User: The target is a bacterial DUF2442 domain-containing protein: MYLAVKEVKPLRDYQLELTFENGEKRIFDMKPYLDKGIYKELKDENKFKTVRISFDSIEWCNQADIDPEFLYKKSVECVLQ

The starting nanobody, numbered sequentially, is: DVQLVESGGGLVQPGGSLRLSCAASGFTFSDKYMSWFRQAPGKEREFIGAISRGLDYTYYADSEKGRFTISRDNSKNTLYLQMNSLRPEDTAVYYCAAASRSRVRRPEYLDYWGQGTLVTVSS

The predicted pose of the binder on its target:
Amino acid sequence: MYLAVKEVKPLRDYQLELTFENGEKRIFDMKPYLDKGIYKELKDENKFKTVRISFDSIEWCNQADIDPEFLYKKSVECVLQ
Amino acid sequence: DVQLVESGGGLVQPGGSLRLSCAASGFTFSDKYMSWFRQAPGKEREFIGAISRGLDYTYYADSEKGRFTISRDNSKNTLYLQMNSLRPEDTAVYYCAAASRSRVRRPEYLDYWGQGTLVTVSS
């Protein structure tokens, strides 16, 4: 399933609030990936906060990015419960 | 001196299987998104699937659900495409491609391409 990311907000505790092009808002937890390759640099909160929309997904200042399908599949819905 | 070289194409009967290889050189293999595309005669290049840099995550075009598997061997700098249950409609030139960004579904955003390997599925 392919949905582009429309908005991203860095949250506390290395979480991201993502808005997908279908209007869904989801929470993606970056912590499981912070020990992997280029993503290790994002443990620095100043770098983590640089996240922005890049084309149809997200990118950080160190040129790390994540495929939007991965983001959708590994995120959880924002639940009002 | 970036080079991508596909191999493993050939003639196969319907229902058969093939494994394609893409040998990469001239860049750090794990730092790139790697993708497979194909182009049938008279058609545009079509995205098959990709593997994310650094996350060991593979994803596929919806049309290829369940028949194709992408994998890689970082010790050999080689990307693989395992194709099963092949049909005549899979006849195409298969291309390996690489990019620095996750924009891997559209050919115009890929930085490097192999020359392709022909797969013919016919009785």

Advisor: All structures and outcomes here are computed predictions, not measurements.

User: What does Arg101Gly do to the binder?

Advisor: Arg101, in CDR3, forms a salt bridge with target Glu59 and rests against Gln63. The variant is a much poorer predicted binder. It has no reliable pose, probably because glycine removes the charge pairing and loosens the loop.

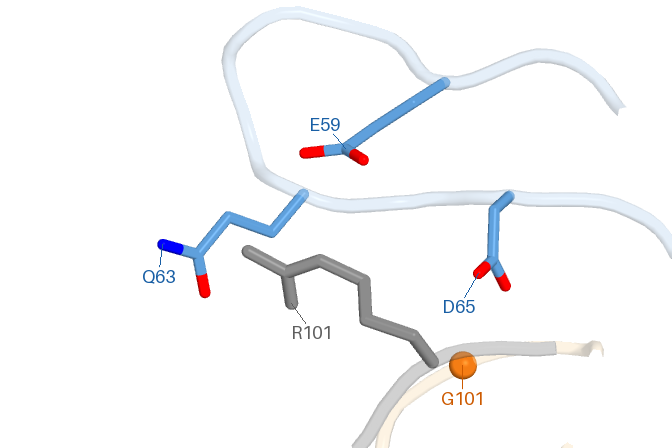
Arg101Gly, with the old side chain gray, the new residue orange, and target Glu59, Gln63 and Asp65 blue. The close-ups each come from a single predicted structure, whose polar contacts are dashed; only those that persist from model to model count as bonds in the text.

User: What about Ser100Asn + Ser102Asp?

Advisor: In CDR3, Ser100 grazes target Asp65, while Ser102 hydrogen-bonds to it and touches Asp67. This is a poorer predicted binder. Asn100 makes no lasting contact. Asp102 bonds to target Asp67's backbone but sits near its negative charge, so repulsion may contribute.

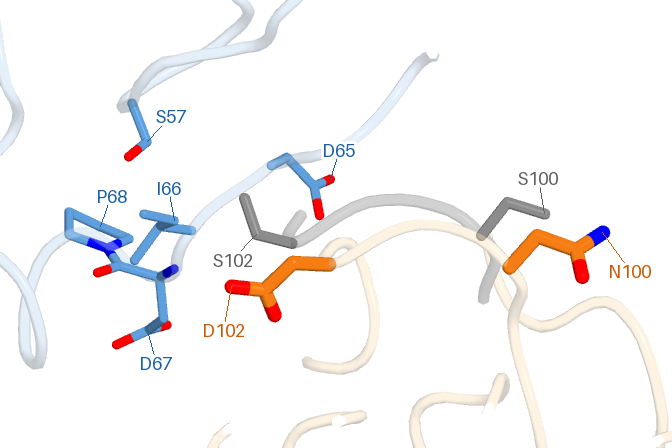
Ser100Asn + Ser102Asp beside target Asp65 and Asp67.

User: And Tyr57Met?

Advisor: Tyr57, in CDR2, lies against target Phe70 and Lys73. Methionine gives a poorer predicted binder with no dependable placement, suggesting that this patch prefers an aromatic ring.

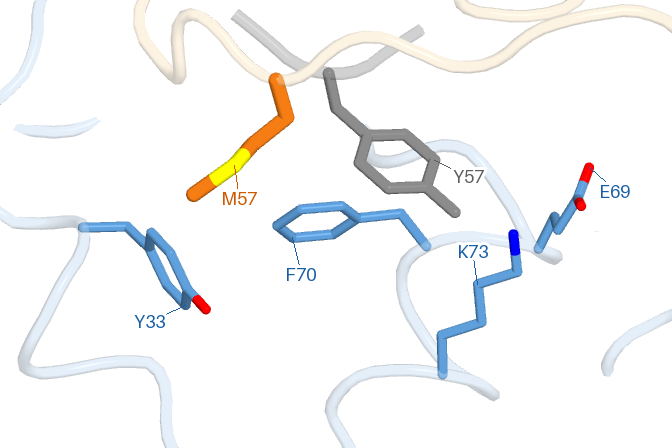
Tyr57Met near target Phe70 and Lys73.

User: How does Tyr33Phe + Arg105Leu fare?

Advisor: Binder Tyr33, in CDR1, hydrogen-bonds to target Asp65; Arg105, in CDR3, pairs with target Glu69 and touches Tyr2. The result is a much poorer predicted binder, without a settled pose. Losing the hydroxyl, the charge or both could be responsible.

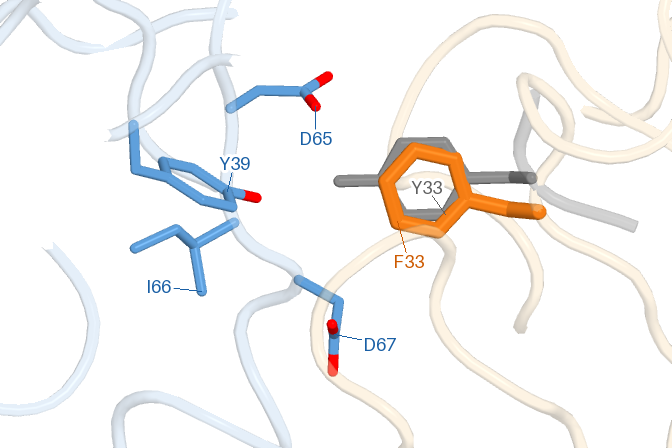
Tyr33Phe with target Asp65 and Asp67.

User: What about Arg105Glu?

Advisor: This reverses the charge facing target Glu69. The variant is a poorer predicted binder. No convincing pose emerges, plausibly because repulsion replaces a salt bridge.

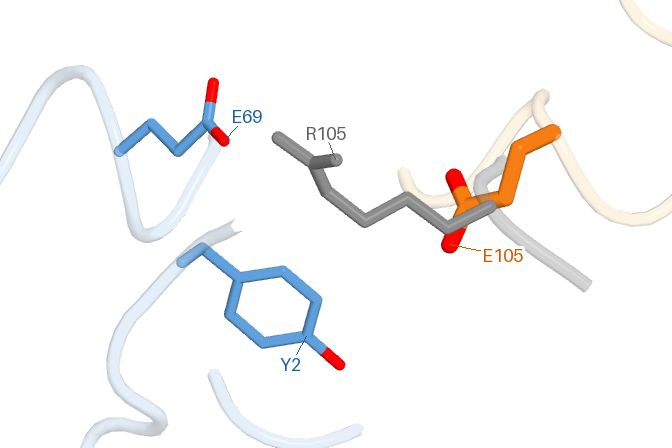
Arg105Glu near target Tyr2 and Glu69.

User: And Gly54Ile?

Advisor: Gly54, in CDR2, only brushes target Lys36. This variant is a better predicted binder and becomes the template for further edits. Ile54 lies against target Lys36, Ile38 and Tyr39, probably burying surface that glycine leaves open.

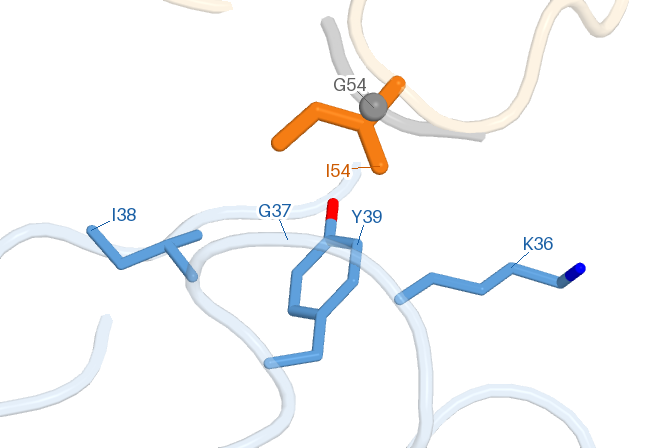
Gly54Ile beside target Lys36, Ile38 and Tyr39.

User: What does Arg105Trp do on that template?

Advisor: Arg105 still meets target Tyr2 and Glu69. Tryptophan makes a much poorer predicted binder. It touches target Pro68 instead, and its bulk apparently cannot replace the salt bridge.

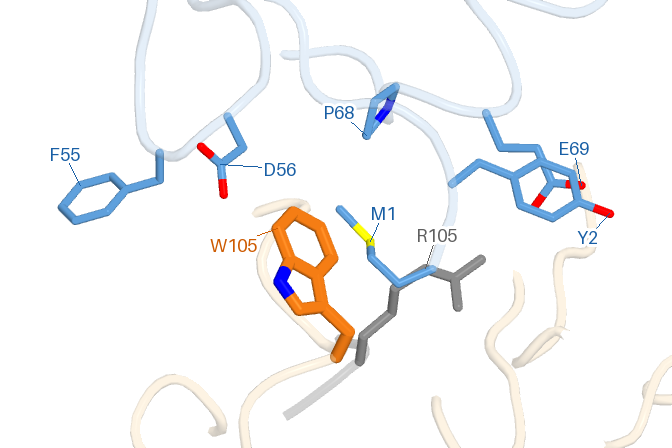
Arg105Trp with target Tyr2, Pro68 and Glu69.

User: And Tyr57Glu + Arg105Ile?

Advisor: Tyr57 rests on target Glu69, Phe70 and Lys73, and Arg105 pairs with that same glutamate. This is a much poorer predicted binder, lacking a reliable pose. Adding an acid while removing a base likely suits this acidic patch badly.

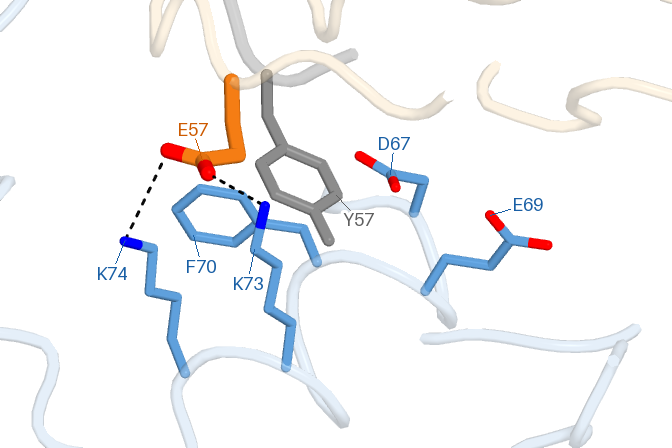
Tyr57Glu near target Glu69, Phe70 and Lys73.

User: What happens with Ser102Trp + Tyr109Asp?

Advisor: Ser102 contacts target Asp65 and Asp67; Tyr109, also in CDR3, touches target Phe55. The pair gives a better predicted binder and is the new template. Trp102 keeps the backbone bond to target Asp65 and spreads across Tyr2, Phe55, Asp56, Ser57, Asp67 and Pro68, while Asp109 has no stable contact. The broad ring may bury more surface, though neither edit is tested alone.

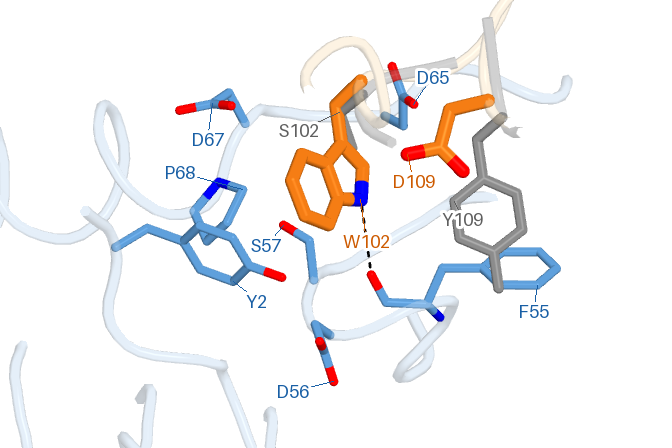
Ser102Trp + Tyr109Asp with target Tyr2, Phe55, Asp67 and Pro68.

User: How about Leu55Phe?

Advisor: Leu55, in CDR2, nestles against target Tyr33, Tyr39 and Phe70. The variant is a poorer predicted binder. The ring additionally reaches target Lys36 and Ile66, but binder Ile54 loses target Gly37, hinting at crowding.

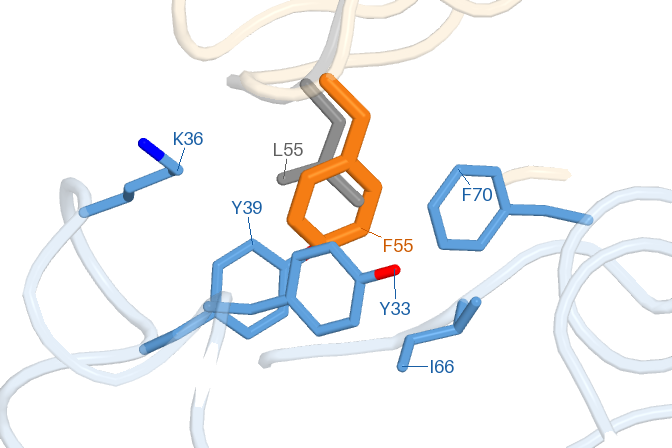
Leu55Phe among target Tyr33, Tyr39 and Phe70.

User: And Arg53Gln + Arg103Leu?

Advisor: Arg53, in CDR2, pairs with target Asp65 and bonds to Gln63's backbone; Arg103, in CDR3, leans on target Phe55. Together the edits yield a poorer predicted binder. Leu103 keeps its contact, but Gln53 bonds to target Tyr39 instead, so the missing salt bridge may matter.

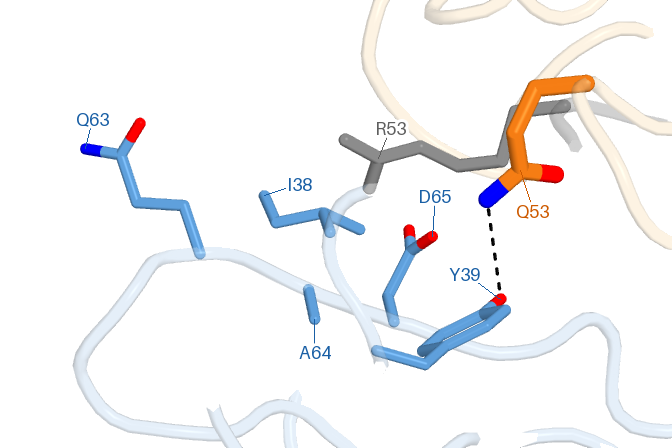
Arg53Gln near target Tyr39, Gln63 and Asp65.

User: What about Arg53His + Ser100Arg?

Advisor: Arg53 holds target Gln63 and Asp65, and Ser100 skims the latter. This too is a poorer predicted binder. His53 rests on target Tyr39 and Arg100 finds no steady partner, so the relocated charge apparently cannot replace the lost pairing.

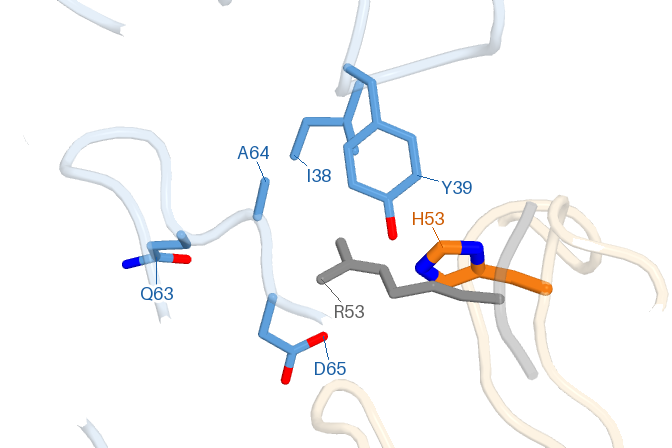
Arg53His beside target Tyr39, Gln63 and Asp65.

User: And Tyr33Arg + Arg105Tyr?

Advisor: Binder Tyr33 hydrogen-bonds to target Asp65, while Arg105 now bridges target Asp67 and Glu69. The variant is a much poorer predicted binder. Arg33 pairs with target Asp65 and Asp67, and Tyr105 touches target Tyr2 and bonds to Glu69. These reasonable contacts do not explain so large a drop.

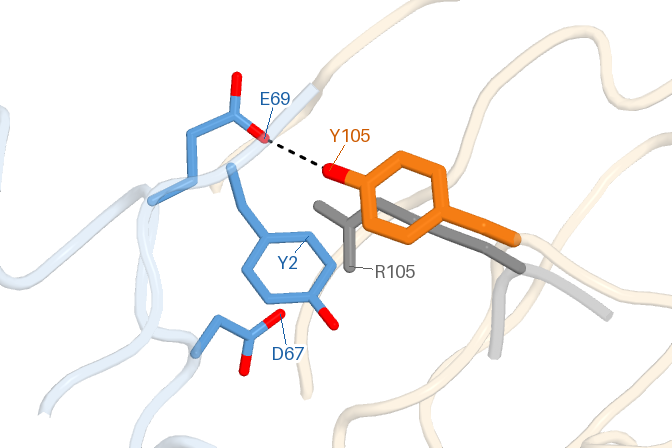
Arg105Tyr with target Tyr2, Asp67 and Glu69.

User: How does Arg53Tyr + Trp102Tyr fare?

Advisor: Arg53 engages target Gln63 and Asp65; Trp102 covers the target around Tyr2, Ser57 and Pro68. The outcome is a poorer predicted binder. Tyr102 hydrogen-bonds to target Ser54, Asp56 and Ser57, but Tyr53 merely grazes target Ile38. The new bonds may not repay the lost salt bridge and smaller ring.

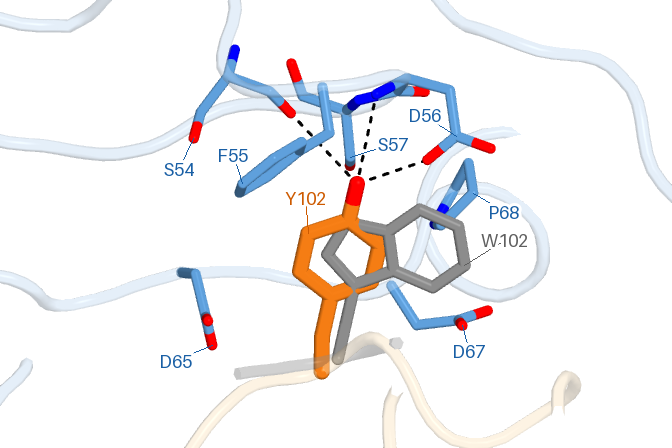
Trp102Tyr near target Ser54, Asp56 and Ser57.

User: What about Ile54Tyr + Arg106Thr?

Advisor: Ile54 touches target Lys36, Gly37 and Tyr39; Arg106, in CDR3, has no steady partner. This is a better predicted binder, and both edits enter the template. Tyr54 also reaches target Ile38, while Thr106 remains unengaged. Fuller packing could help, as could an indirect effect on CDR3.

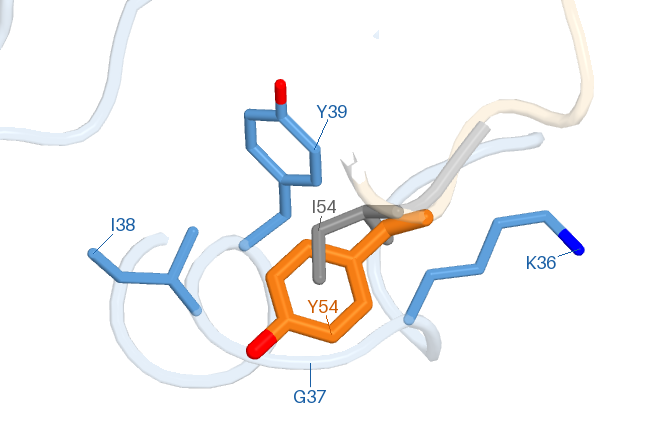
Ile54Tyr beside target Lys36, Gly37, Ile38 and Tyr39.

User: And Tyr33Arg + Tyr54Ile?

Advisor: Binder Tyr33 bonds to target Asp65's side chain and backbone, and Tyr54 covers target Lys36 through Tyr39. The variant is a much poorer predicted binder. Ile54 covers the same stretch, and Arg33 pairs with target Asp65 and Asp67. Charge may substitute poorly for tyrosine's fit, though either edit could contribute.

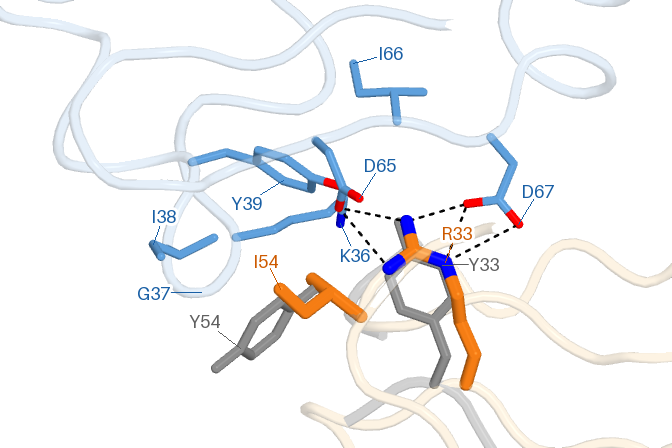
Tyr33Arg + Tyr54Ile with target Lys36, Tyr39, Asp65 and Asp67.

User: What does Leu55Phe + Arg101Gly do?

Advisor: Leu55 meets the target's aromatic patch, and Arg101 holds target Glu59 and Gln63. The edits make a poorer predicted binder. Binder Phe55 adds target Lys36, while Gly101 only brushes target Asp65. Each edit is unfavorable alone on an earlier template, so both probably contribute.

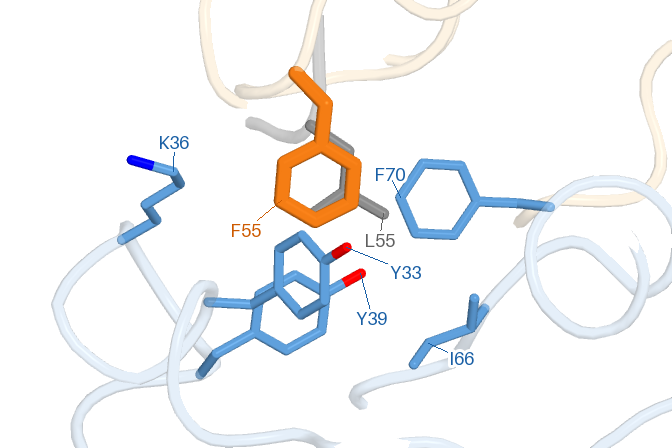
Leu55Phe near target Tyr33, Lys36, Tyr39 and Phe70.

User: How about Tyr54Leu + Thr58Pro?

Advisor: Tyr54 spans target Lys36 through Tyr39; Thr58, in CDR2, makes no lasting contact. This is a much poorer predicted binder. Leu54 misses target Ile38, Pro58 stays unengaged, and binder Tyr57 loses its bond to target Glu69. Reduced packing or backbone strain from proline may be the cause.

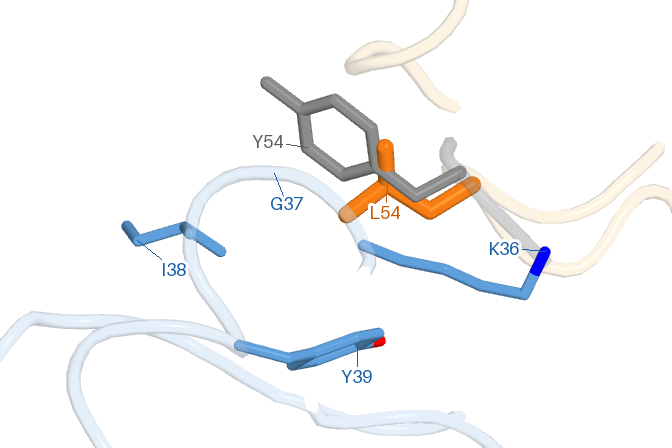
Tyr54Leu beside target Lys36, Ile38 and Tyr39.

User: And Arg53Lys + Tyr59His?

Advisor: Arg53 grips target Gln63 and Asp65; Tyr59, in CDR2, lies on target Asp67 and Glu69. The pair produces a much poorer predicted binder. Lys53 keeps the salt bridge but loses the backbone bond, and His59 scarcely reaches its neighbors, suggesting that shape matters alongside charge.

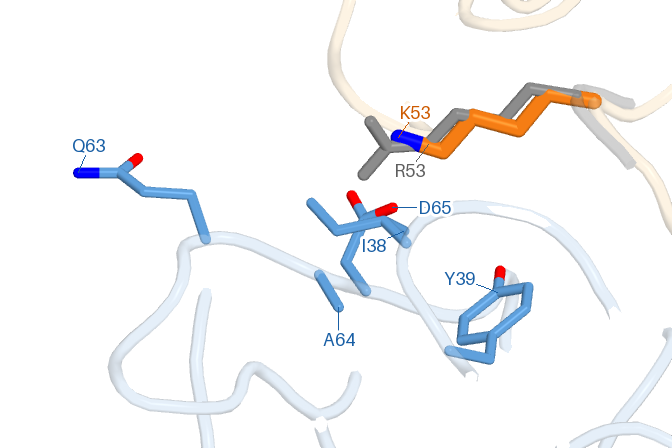
Arg53Lys with target Gln63 and Asp65.

User: Which design comes out best overall?

Advisor: The template carrying Gly54Tyr + Ser102Trp + Arg106Thr + Tyr109Asp is a much better predicted binder than the start, with a confidently modelled interface.

Its sequence is: DVQLVESGGGLVQPGGSLRLSCAASGFTFSDKYMSWFRQAPGKEREFIGAISRYLDYTYYADSEKGRFTISRDNSKNTLYLQMNSLRPEDTAVYYCAAASRWRVRTPEDLDYWGQGTLVTVSS

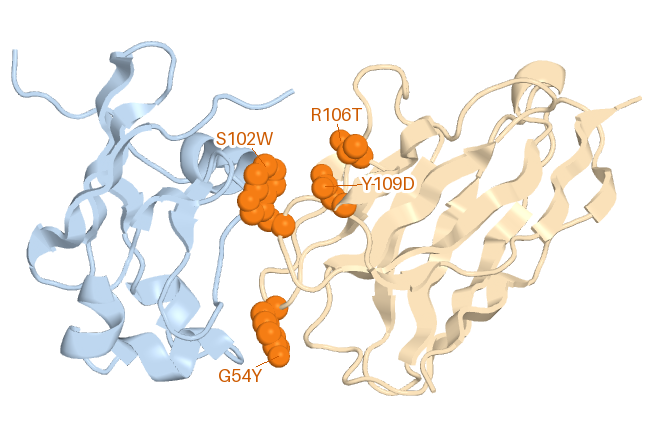
The final complex, with the target pale blue, the binder pale orange and side chains that differ from the start as orange spheres.

User: What does this target want from a binder?

Advisor: The predictions favor arginines facing its acids: binder Arg53 at target Asp65, Arg101 at target Glu59, and Arg105 at target Asp67 and Glu69. They also favor tyrosines at binder positions 33, 57 and 59, which supply hydrogen bonds and packing from target Asp65 to Lys73.

Bulk appears useful at binder position 54, against target Lys36 through Tyr39, while leucine suits binder position 55 better than phenylalanine. Binder Tyr54 and Trp102 pack broadly, though their predicted gains come together with Thr106 and Asp109, respectively.

The predictions disfavor removing those arginines, placing acids beside target Asp67 or Glu69, and combinations that replace binder Tyr33 or put proline at binder position 58. Extra contacts alone do not ensure a better predicted binder.